# Substitutions in a nanobody against an Ignavibacteria sorting domain protein

The starting design is a 117-residue nanobody (VHH), modelled against strands and neighbouring loops of a secretion system C-terminal sorting domain-containing protein from unclassified Ignavibacteria.

Target: MNNLVPSEFYLGQNYPNPFKEKTTIKYCVAYKTKVQITVYNSEGKEIEKLVDEEKNPGTYEVEFQSAVGSRQLAKGNYFYRLEAGSYSSEKKMQIIK

Starting design: QVQLQESGGGLVQAGGSLRLSCKASGIILSDFFVTWYRQAPGKERELVALIGPGGDTNTVDSVKGRFTISRDNVQNTVYLEMNNLKPEDTAVYYCNADRGPLSGDYWGQGTQVTVSS

Predicted complex (target, then binder):
């Protein structure tokens, strides 16, 4: 088993992108800290906190869905931001129908 | 005044190559998410490739391995290198620059790419 601990924080581009229903975001945590990954719409409104907890060092994945329960997000551009310690990174993704 | 100017389109035979350019004035493209979209007649505009401020790229599966997006910060220009072109790649290609949420976006006028069989 190859269990490499990342030396740096990293926020990956979601895949698939664009996506209809589901997409996966990969990220890396270099040292134990509070990690937040938040999704915003093009107007800056927070849609969802995908991660909001303390994380040990490692490589992780989290899924984002365009529809959860009765919520159905409009097609268009969205942004997600990782904040952890002094690290911050933002990516753009697109929901299609 | 912000301007995005696409260039490099044209008529090519299938299997050929083109490099599209998106040159900006009034903004610094390395601060933006820059996206190439394309729109064929009668179809909706679709994302082709994206480069973020950090240099990370995304290319849709239908053109992966054939198209490459890149940025030249000195020339303030984003490129779309298109290889092994197919007739289904025929479209008007548009450059879009977007800084993130709450910041409007900018569009170029488009450049026509026509791939003949």
């Amino acid at each position: 088993m190859n269990n490499l601990v990342p030396s740096e924080f990293y926020l990956g581009q979601n895949y698939p992108n664009p996506f209809k229903e589901k997409t996966t975001i990969k990220y890396c945590v270099a040292y134990k800290t509070k990690v937040q990954i938040t999704v915003y719409n093009s107007e800056g409104k927070e849609i969802e906190k995908l991660v909001d907890e303390e994380k040990n060092p490692g490589t992780y994945e989290v899924e984002f869905q365009s529809a959860v329960g009765s919520r159905q997000l409009a097609k268009g551009n969205y942004f997600y931001r990782l904040e952890a310690g002094s690290y911050s990174s933002e990516k753009k993704m697109q929901i299609i129908k | 005044q912000v301007q995005l100017q696409e260039s490099g389109g044209g008529l090519v035979q299938a299997g050929g190559s083109l490099r599209l350019s998106c040159k900006a004035s009034g903004i610094i493209l390395s601060d933006f998410f820059v996206t190439w979209y394309r729109q064929a007649p009668g179809k909706e505009r679709e994302l082709v490739a994206l480069i973020g401020p950090g240099g990370d790229t995304n290319t849709v599966d239908s053109v992966k391995g054939r198209f490459t997006i890149s940025r030249d910060n000195v020339q303030n220009t984003v490129y779309l290198e298109m290889n092994n072109l197919k007739p289904e790649d025929t479209a008007v290609y548009y450059c879009n620059a977007d800084r993130g949420p709450l910041s409007g976006d900018y569009w170029g006028q488009g450049t026509q790419v026509t791939v003949s069989s």

Every structure and outcome here reflects a computational prediction, not a laboratory measurement. Numbering runs sequentially along each chain rather than following an antibody scheme.

In the binder's CDR1, F33 rests against target F79, E90, K91 and K92. In CDR2, L50 lies against target K92, D56 forms a salt bridge with target K91, and N58 meets target Q13 and hydrogen-bonds to N17. In CDR3, D98 pairs with target K92 and joins P101 against target F79, while L102 reaches the target's S42–G44 loop. The framework also takes part: E44 pairs with target K75, L47 contacts target P18 and Q94, and D61 hydrogen-bonds to target Y15.

All substitutions are in the binder. Each variant is built on the best design so far, the parent, and compared with it.

## D56S+D98Y+P101L

If D56S+D98Y+P101L is made, binding is predicted to be far poorer. The substitutions remove the carboxylates paired with target K91 and K92, along with the proline ring on F79. The variant cannot be placed reliably, so its new contacts are unknown, but lost charge pairing is a plausible cause. The starting design remains the parent.

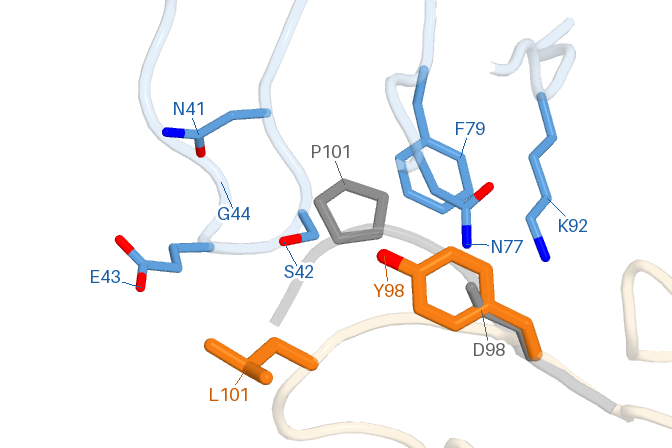
D98Y+P101L laid onto the parent's pose near target F79 and K92, with old side chains gray, new ones orange and target residues blue. These views use one predicted model apiece and draw its polar contacts as dashes; a bond that most other predictions lack is treated as absent in the text.

## F33T+N58H+G100N

F33T+N58H+G100N greatly weakens predicted binding. Threonine probably cannot cover the patch that F33 spans from target F79 to K92, and histidine alters the group hydrogen-bonding to target N17. Asparagine also adds a side chain where G100 only grazes target F79. No dependable pose emerges to separate these effects, and the parent stays.

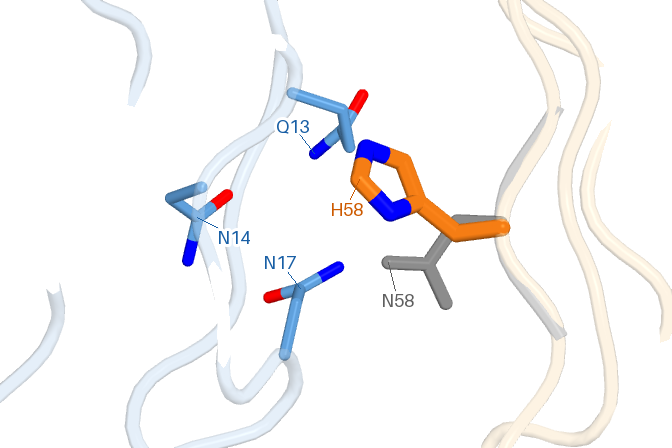
N58H overlaid on the parent's pose beside target Q13, N14 and N17.

## D56E+D98W+P101F

The calculations indicate that D56E+D98W+P101F strongly disfavors complex formation. Glutamate keeps the charge facing target K91, but tryptophan cannot form the salt bridge to K92. The large new rings may also crowd target F79, though the pose is too uncertain to show this. None is kept.

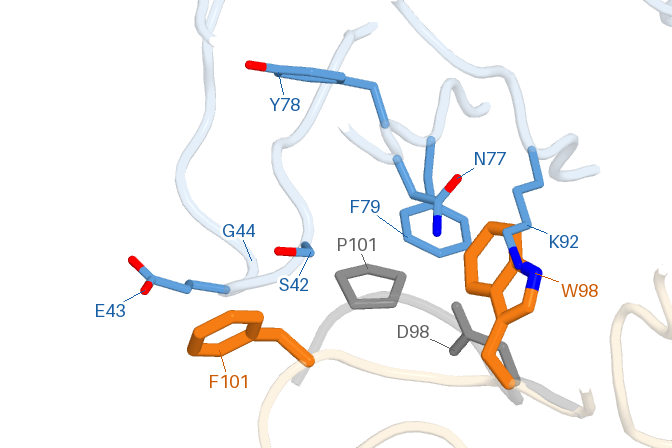
D98W+P101F on the parent's pose, with target S42, N77, F79 and K92.

## F33Q+D98T

For F33Q+D98T, we expect binding to be much weaker than the parent's. Both original residues contact target F79 and K92, one through an aromatic face and the other with a negative charge. Neutral polar replacements offer neither, which may be why the variant finds no settled position. It is dropped.

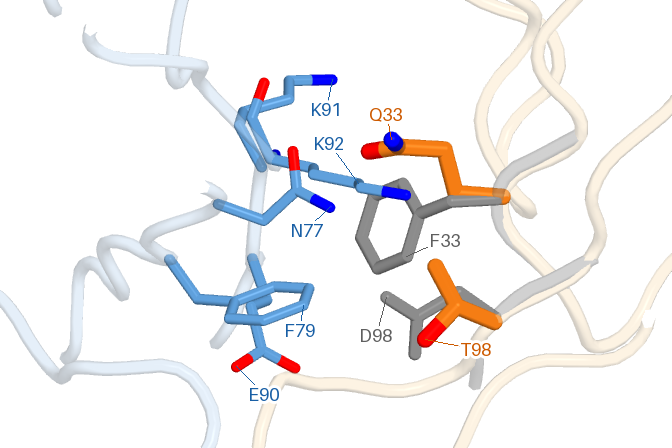
F33Q+D98T superimposed on the parent's pose near target F79, E90, K91 and K92.

## S30R+G52A+P101L

Swapped into the parent, S30R+G52A+P101L severely impairs modelled binding. Of the original residues, only P101 has a steady target contact, with F79, and the variant has no trustworthy pose. Losing proline is the obvious suspect, although alanine could also disturb a CDR2 backbone shape that needs glycine. The parent is unchanged.

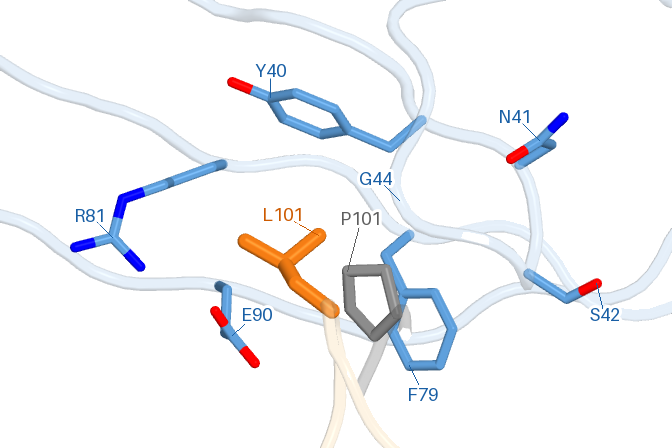
P101L among target Y40, S42, F79 and E90.

## F33R+P101L

The predicted grip of F33R+P101L on the target loosens sharply. Both rings that lie against target F79 are replaced, and arginine brings positive charge toward target K91 and K92. Repulsion and poorer packing are reasonable inferences, with no reliable pose to check them. The variant is set aside.

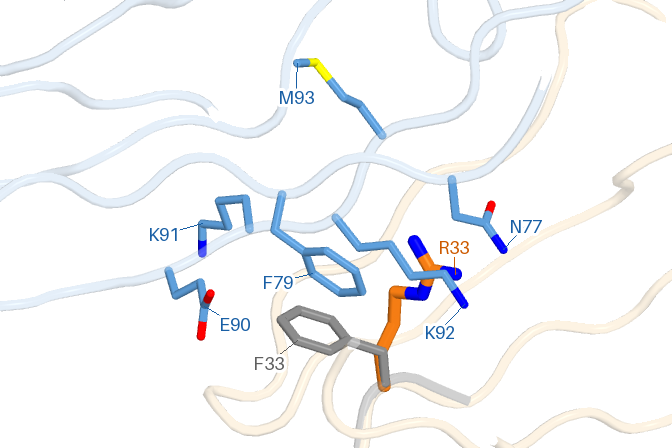
F33R placed on the parent's pose beside target F79, E90, K91 and K92.

## F32Y+D105E

With F32Y+D105E, binding is predicted to be better. Position 32 has no consistent target contact before or after. D105 has none either, but the longer E105 just reaches target N77 and K92. Elsewhere, binder L102 loses its contact with target G44.

Extending a carboxylate toward a lysine may help, but such faint contacts do not fully explain the gain, and neither substitution is tested alone. This variant becomes the parent.

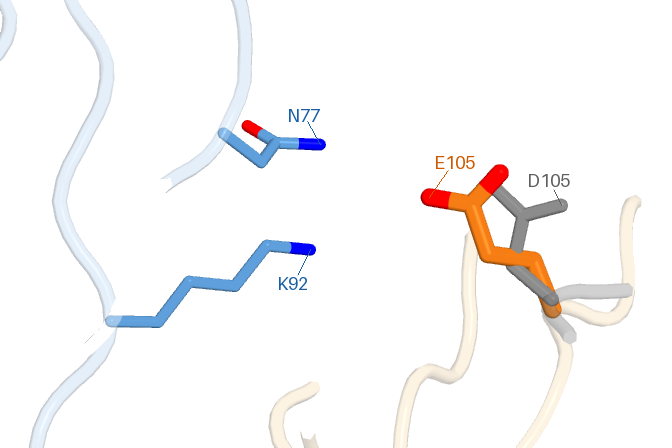
D105E with target N77 and K92.

## S30R+L102R+G104L

S30R+L102R+G104L strengthens predicted binding. R102 keeps leucine's backbone-to-backbone hydrogen bond with target S42 and its packing against E43, and adds a hydrogen bond to the E43 backbone. A long, positive side chain plausibly suits this acidic spot.

Positions 30 and 104 make no lasting target contact in either form, but indirect effects are possible, so the credit belongs to the set. Its inclusion of S30R suggests that this substitution was not the main problem in S30R+G52A+P101L. All three join F32Y+D105E in the new parent.

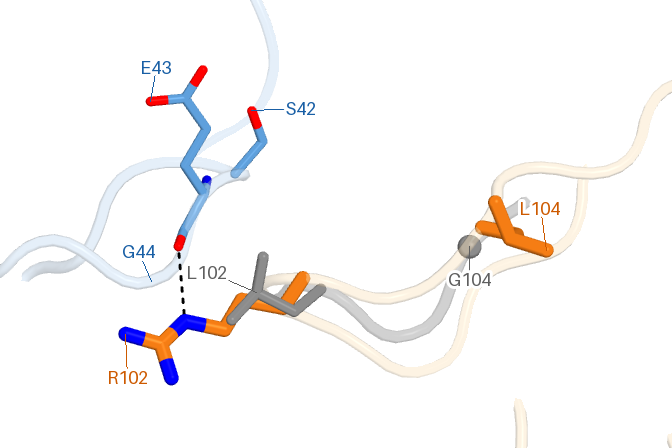
L102R+G104L with target S42, E43 and G44.

## N58Y+P101T

By calculation, N58Y+P101T heavily disfavors the complex. In the parent, N58 fits against target Q13 and N17 and hydrogen-bonds to the latter. Tyrosine may be too large for that arrangement, while threonine gives up the proline ring at target F79. The new contacts cannot be assigned, and the parent stands.

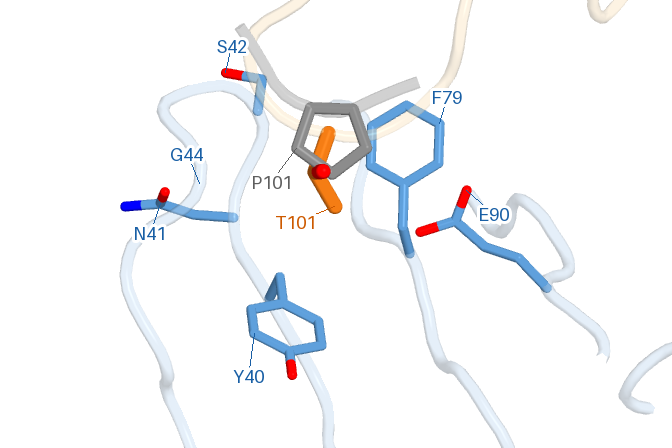
P101T mapped onto the parent's pose near target Y40, S42 and F79.

## L50D+R102Y

We expect L50D+R102Y to bind far more weakly than the parent. An aspartate near target K92 looks attractive, but L50 probably contacts the lysine's hydrocarbon stem, where a short, charged group would be costly to bury. Tyrosine also removes the positive charge beside target E43. No clear pose results, and neither substitution is retained.

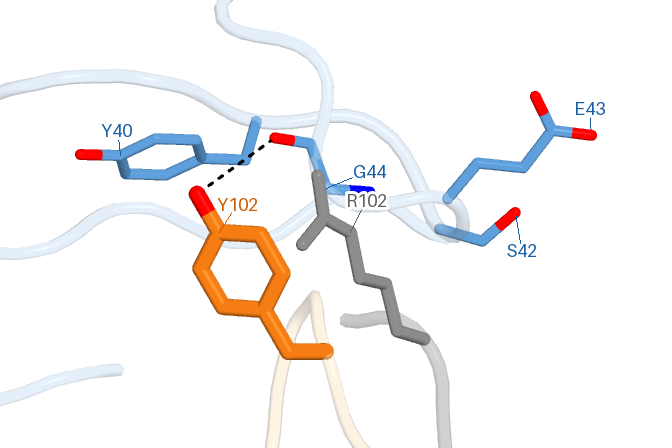
R102Y beside target Y40, S42, E43 and G44.

## N58L+P101L

Introduced into the parent, N58L+P101L badly impairs computed binding. Leucine is close to asparagine in size, but its side chain cannot hydrogen-bond to target N17. At 101 it keeps a nonpolar group for target F79 without proline's backbone constraint. Either loss could account for the unresolved pose, and the parent is kept.

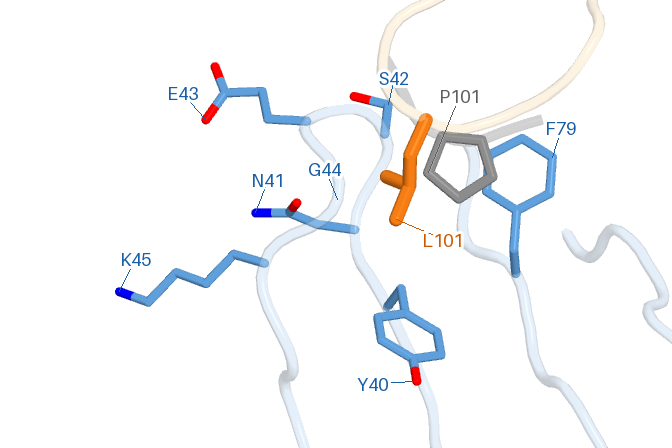
P101L set onto the parent's pose with target Y40 through K45 and F79.

## G100P+P101R

The modelled hold of G100P+P101R on the target loosens greatly. Proline moves one place earlier, replacing a glycine that brushes target F79, and arginine takes over proline's packing position. This probably reshapes CDR3, though no firm pose is available. A neighbouring proline does not appear to compensate here, and the variant is discarded.

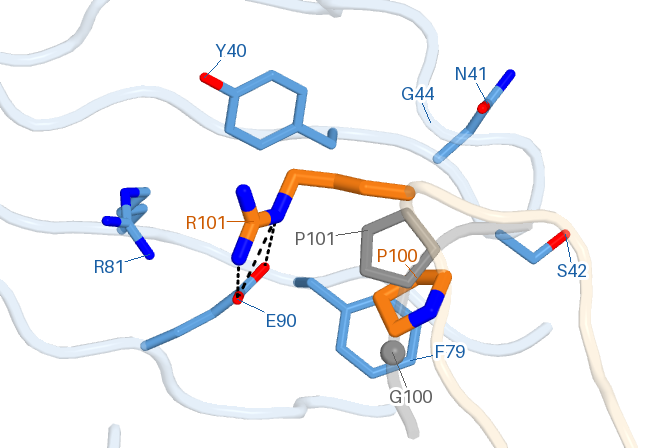
G100P+P101R near target Y40, F79, R81 and E90.

## L50S+D98A+P101V

If L50S+D98A+P101V is made, much poorer binding is expected. Serine and alanine remove the nonpolar bulk and the negative charge that engage target K92, and valine changes the shape presented to F79. Placement becomes uncertain, possibly from these losses combined. The parent carries on.

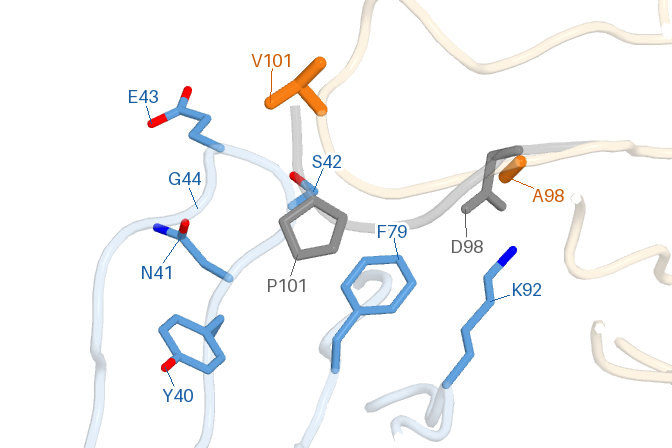
D98A+P101V overlaid on the parent's pose near target S42, F79 and K92.

## D98Y+R102T+E105D

D98Y+R102T+E105D weakens predicted binding by a wide margin. In the current parent, D98 pairs with target K92, R102 hydrogen-bonds to target S42 and E43, and E105 now hydrogen-bonds to target N77. Tyrosine removes the charge, and the shorter residues at 102 and 105 may lack the reach. The variant has no credible pose and is not carried forward.

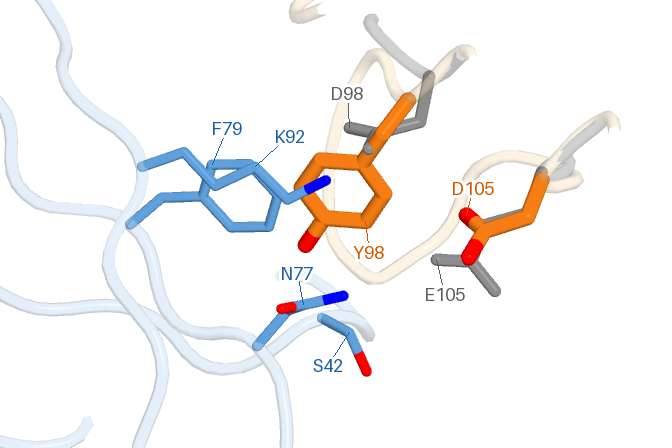
D98Y+E105D on the parent's pose, with target S42, N77, F79 and K92.

## L50T+P101R

The calculations show L50T+P101R strongly disfavoring association. Threonine offers target K92 less nonpolar surface than leucine does, and arginine puts a flexible, charged chain where a compact ring meets target F79. With the pose undetermined, poorer packing remains an inference. The parent stays.

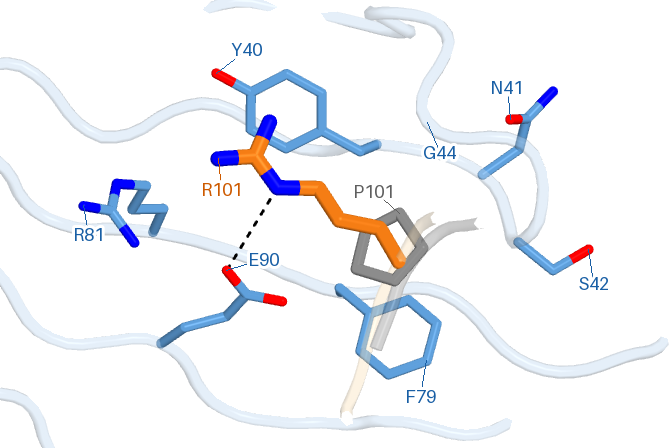
P101R among target Y40, S42, F79, R81 and E90.

## D56E+N58T

For D56E+N58T, expected binding is far below the parent's. Both changes look mild, yet glutamate lengthens the side chain paired with target K91, and threonine shortens the polar reach toward target N17. No reliable pose is found, which suggests that geometry matters at one or both sites. Neither substitution is adopted.

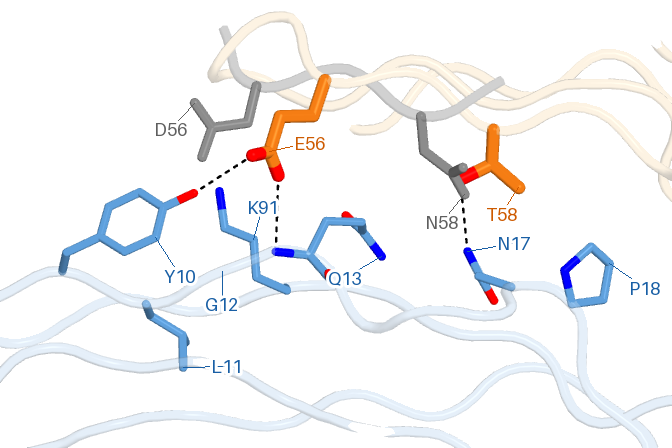
D56E+N58T with target Y10, Q13, N17 and K91.

## L50A+D56S+D98Q

Placed in the parent, L50A+D56S+D98Q greatly impairs predicted binding. The substitutions trim the leucine against target K92 and neutralize the aspartates paired with K91 and K92. Although the new contacts are unknown, the result points to this lysine pair as an anchor, since binder F33 and P101 are still present. The parent is retained.

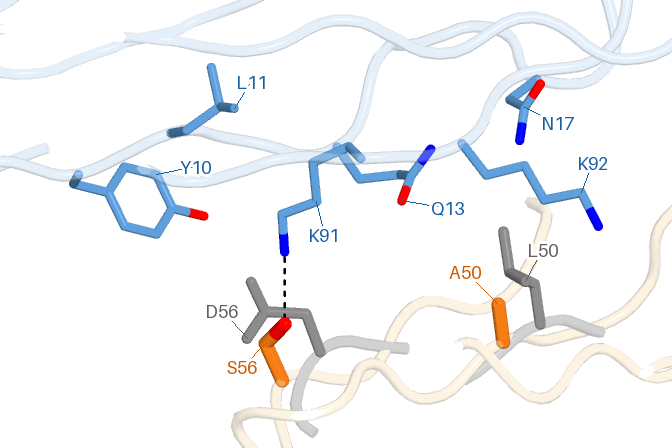
L50A+D56S near target Y10, L11, K91 and K92.

## G100S+P101A

The computed grip of G100S+P101A loosens drastically. Here the new contacts can be read: S100 grazes target F79 and E90, and A101 lies against target S42 and F79. Binder N96 gains a hydrogen bond to target K92, while binder D56 stops packing against target K91.

These shifts do not explain so large a drop. The glycine-proline pair may support a loop shape that serine and alanine hold less well. The parent remains in place.

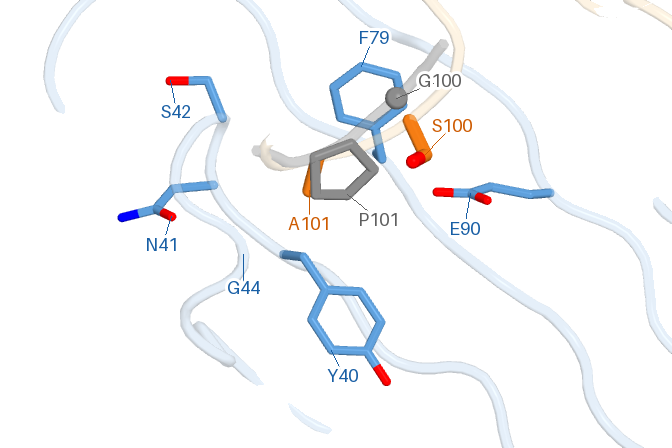
G100S+P101A beside target Y40, S42, F79 and E90.

## Final design: S30R+F32Y+L102R+G104L+D105E

The best design overall combines F32Y+D105E with S30R+L102R+G104L. It is predicted to bind far better than the starting design, with moderate confidence in its modelled interface.

Final design: QVQLQESGGGLVQAGGSLRLSCKASGIILRDYFVTWYRQAPGKERELVALIGPGGDTNTVDSVKGRFTISRDNVQNTVYLEMNNLKPEDTAVYYCNADRGPRSLEYWGQGTQVTVSS

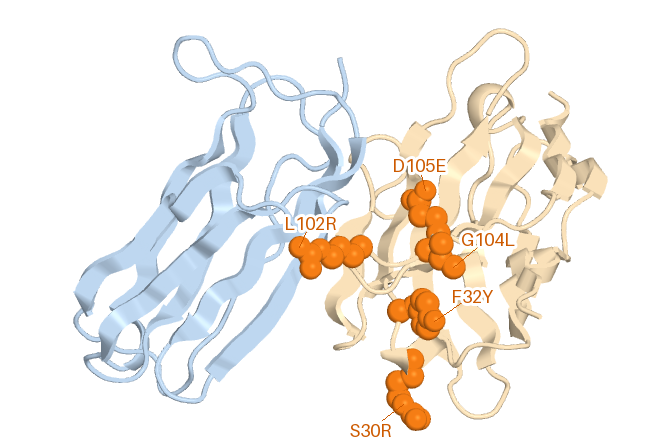
The whole final complex, with the target pale blue, the binder pale orange and side chains that differ from the start as orange spheres.

## What this target wants from a binder

The predictions favor keeping the core around target F79, K91 and K92: aromatic F33, nonpolar L50, short acidic D56 and D98, and the G100–P101 pair. They also favor asparagine at 58 for hydrogen bonding to target N17. Binder E44, L47 and D61 supply framework contacts but are never varied.

The predicted gains come from outside this core. They accompany arginine at 102, beside target E43, and glutamate at 105, within reach of target N77, together with R30, Y32 and L104, which have no steady target contact.

The predictions disfavor variants that neutralize the lysine-facing aspartates, make 33 or 50 smaller or more polar, or replace N58, G100 or P101, even with apparently mild alternatives. Because every variant changes several residues, these preferences are firmer for the combinations than for any single position.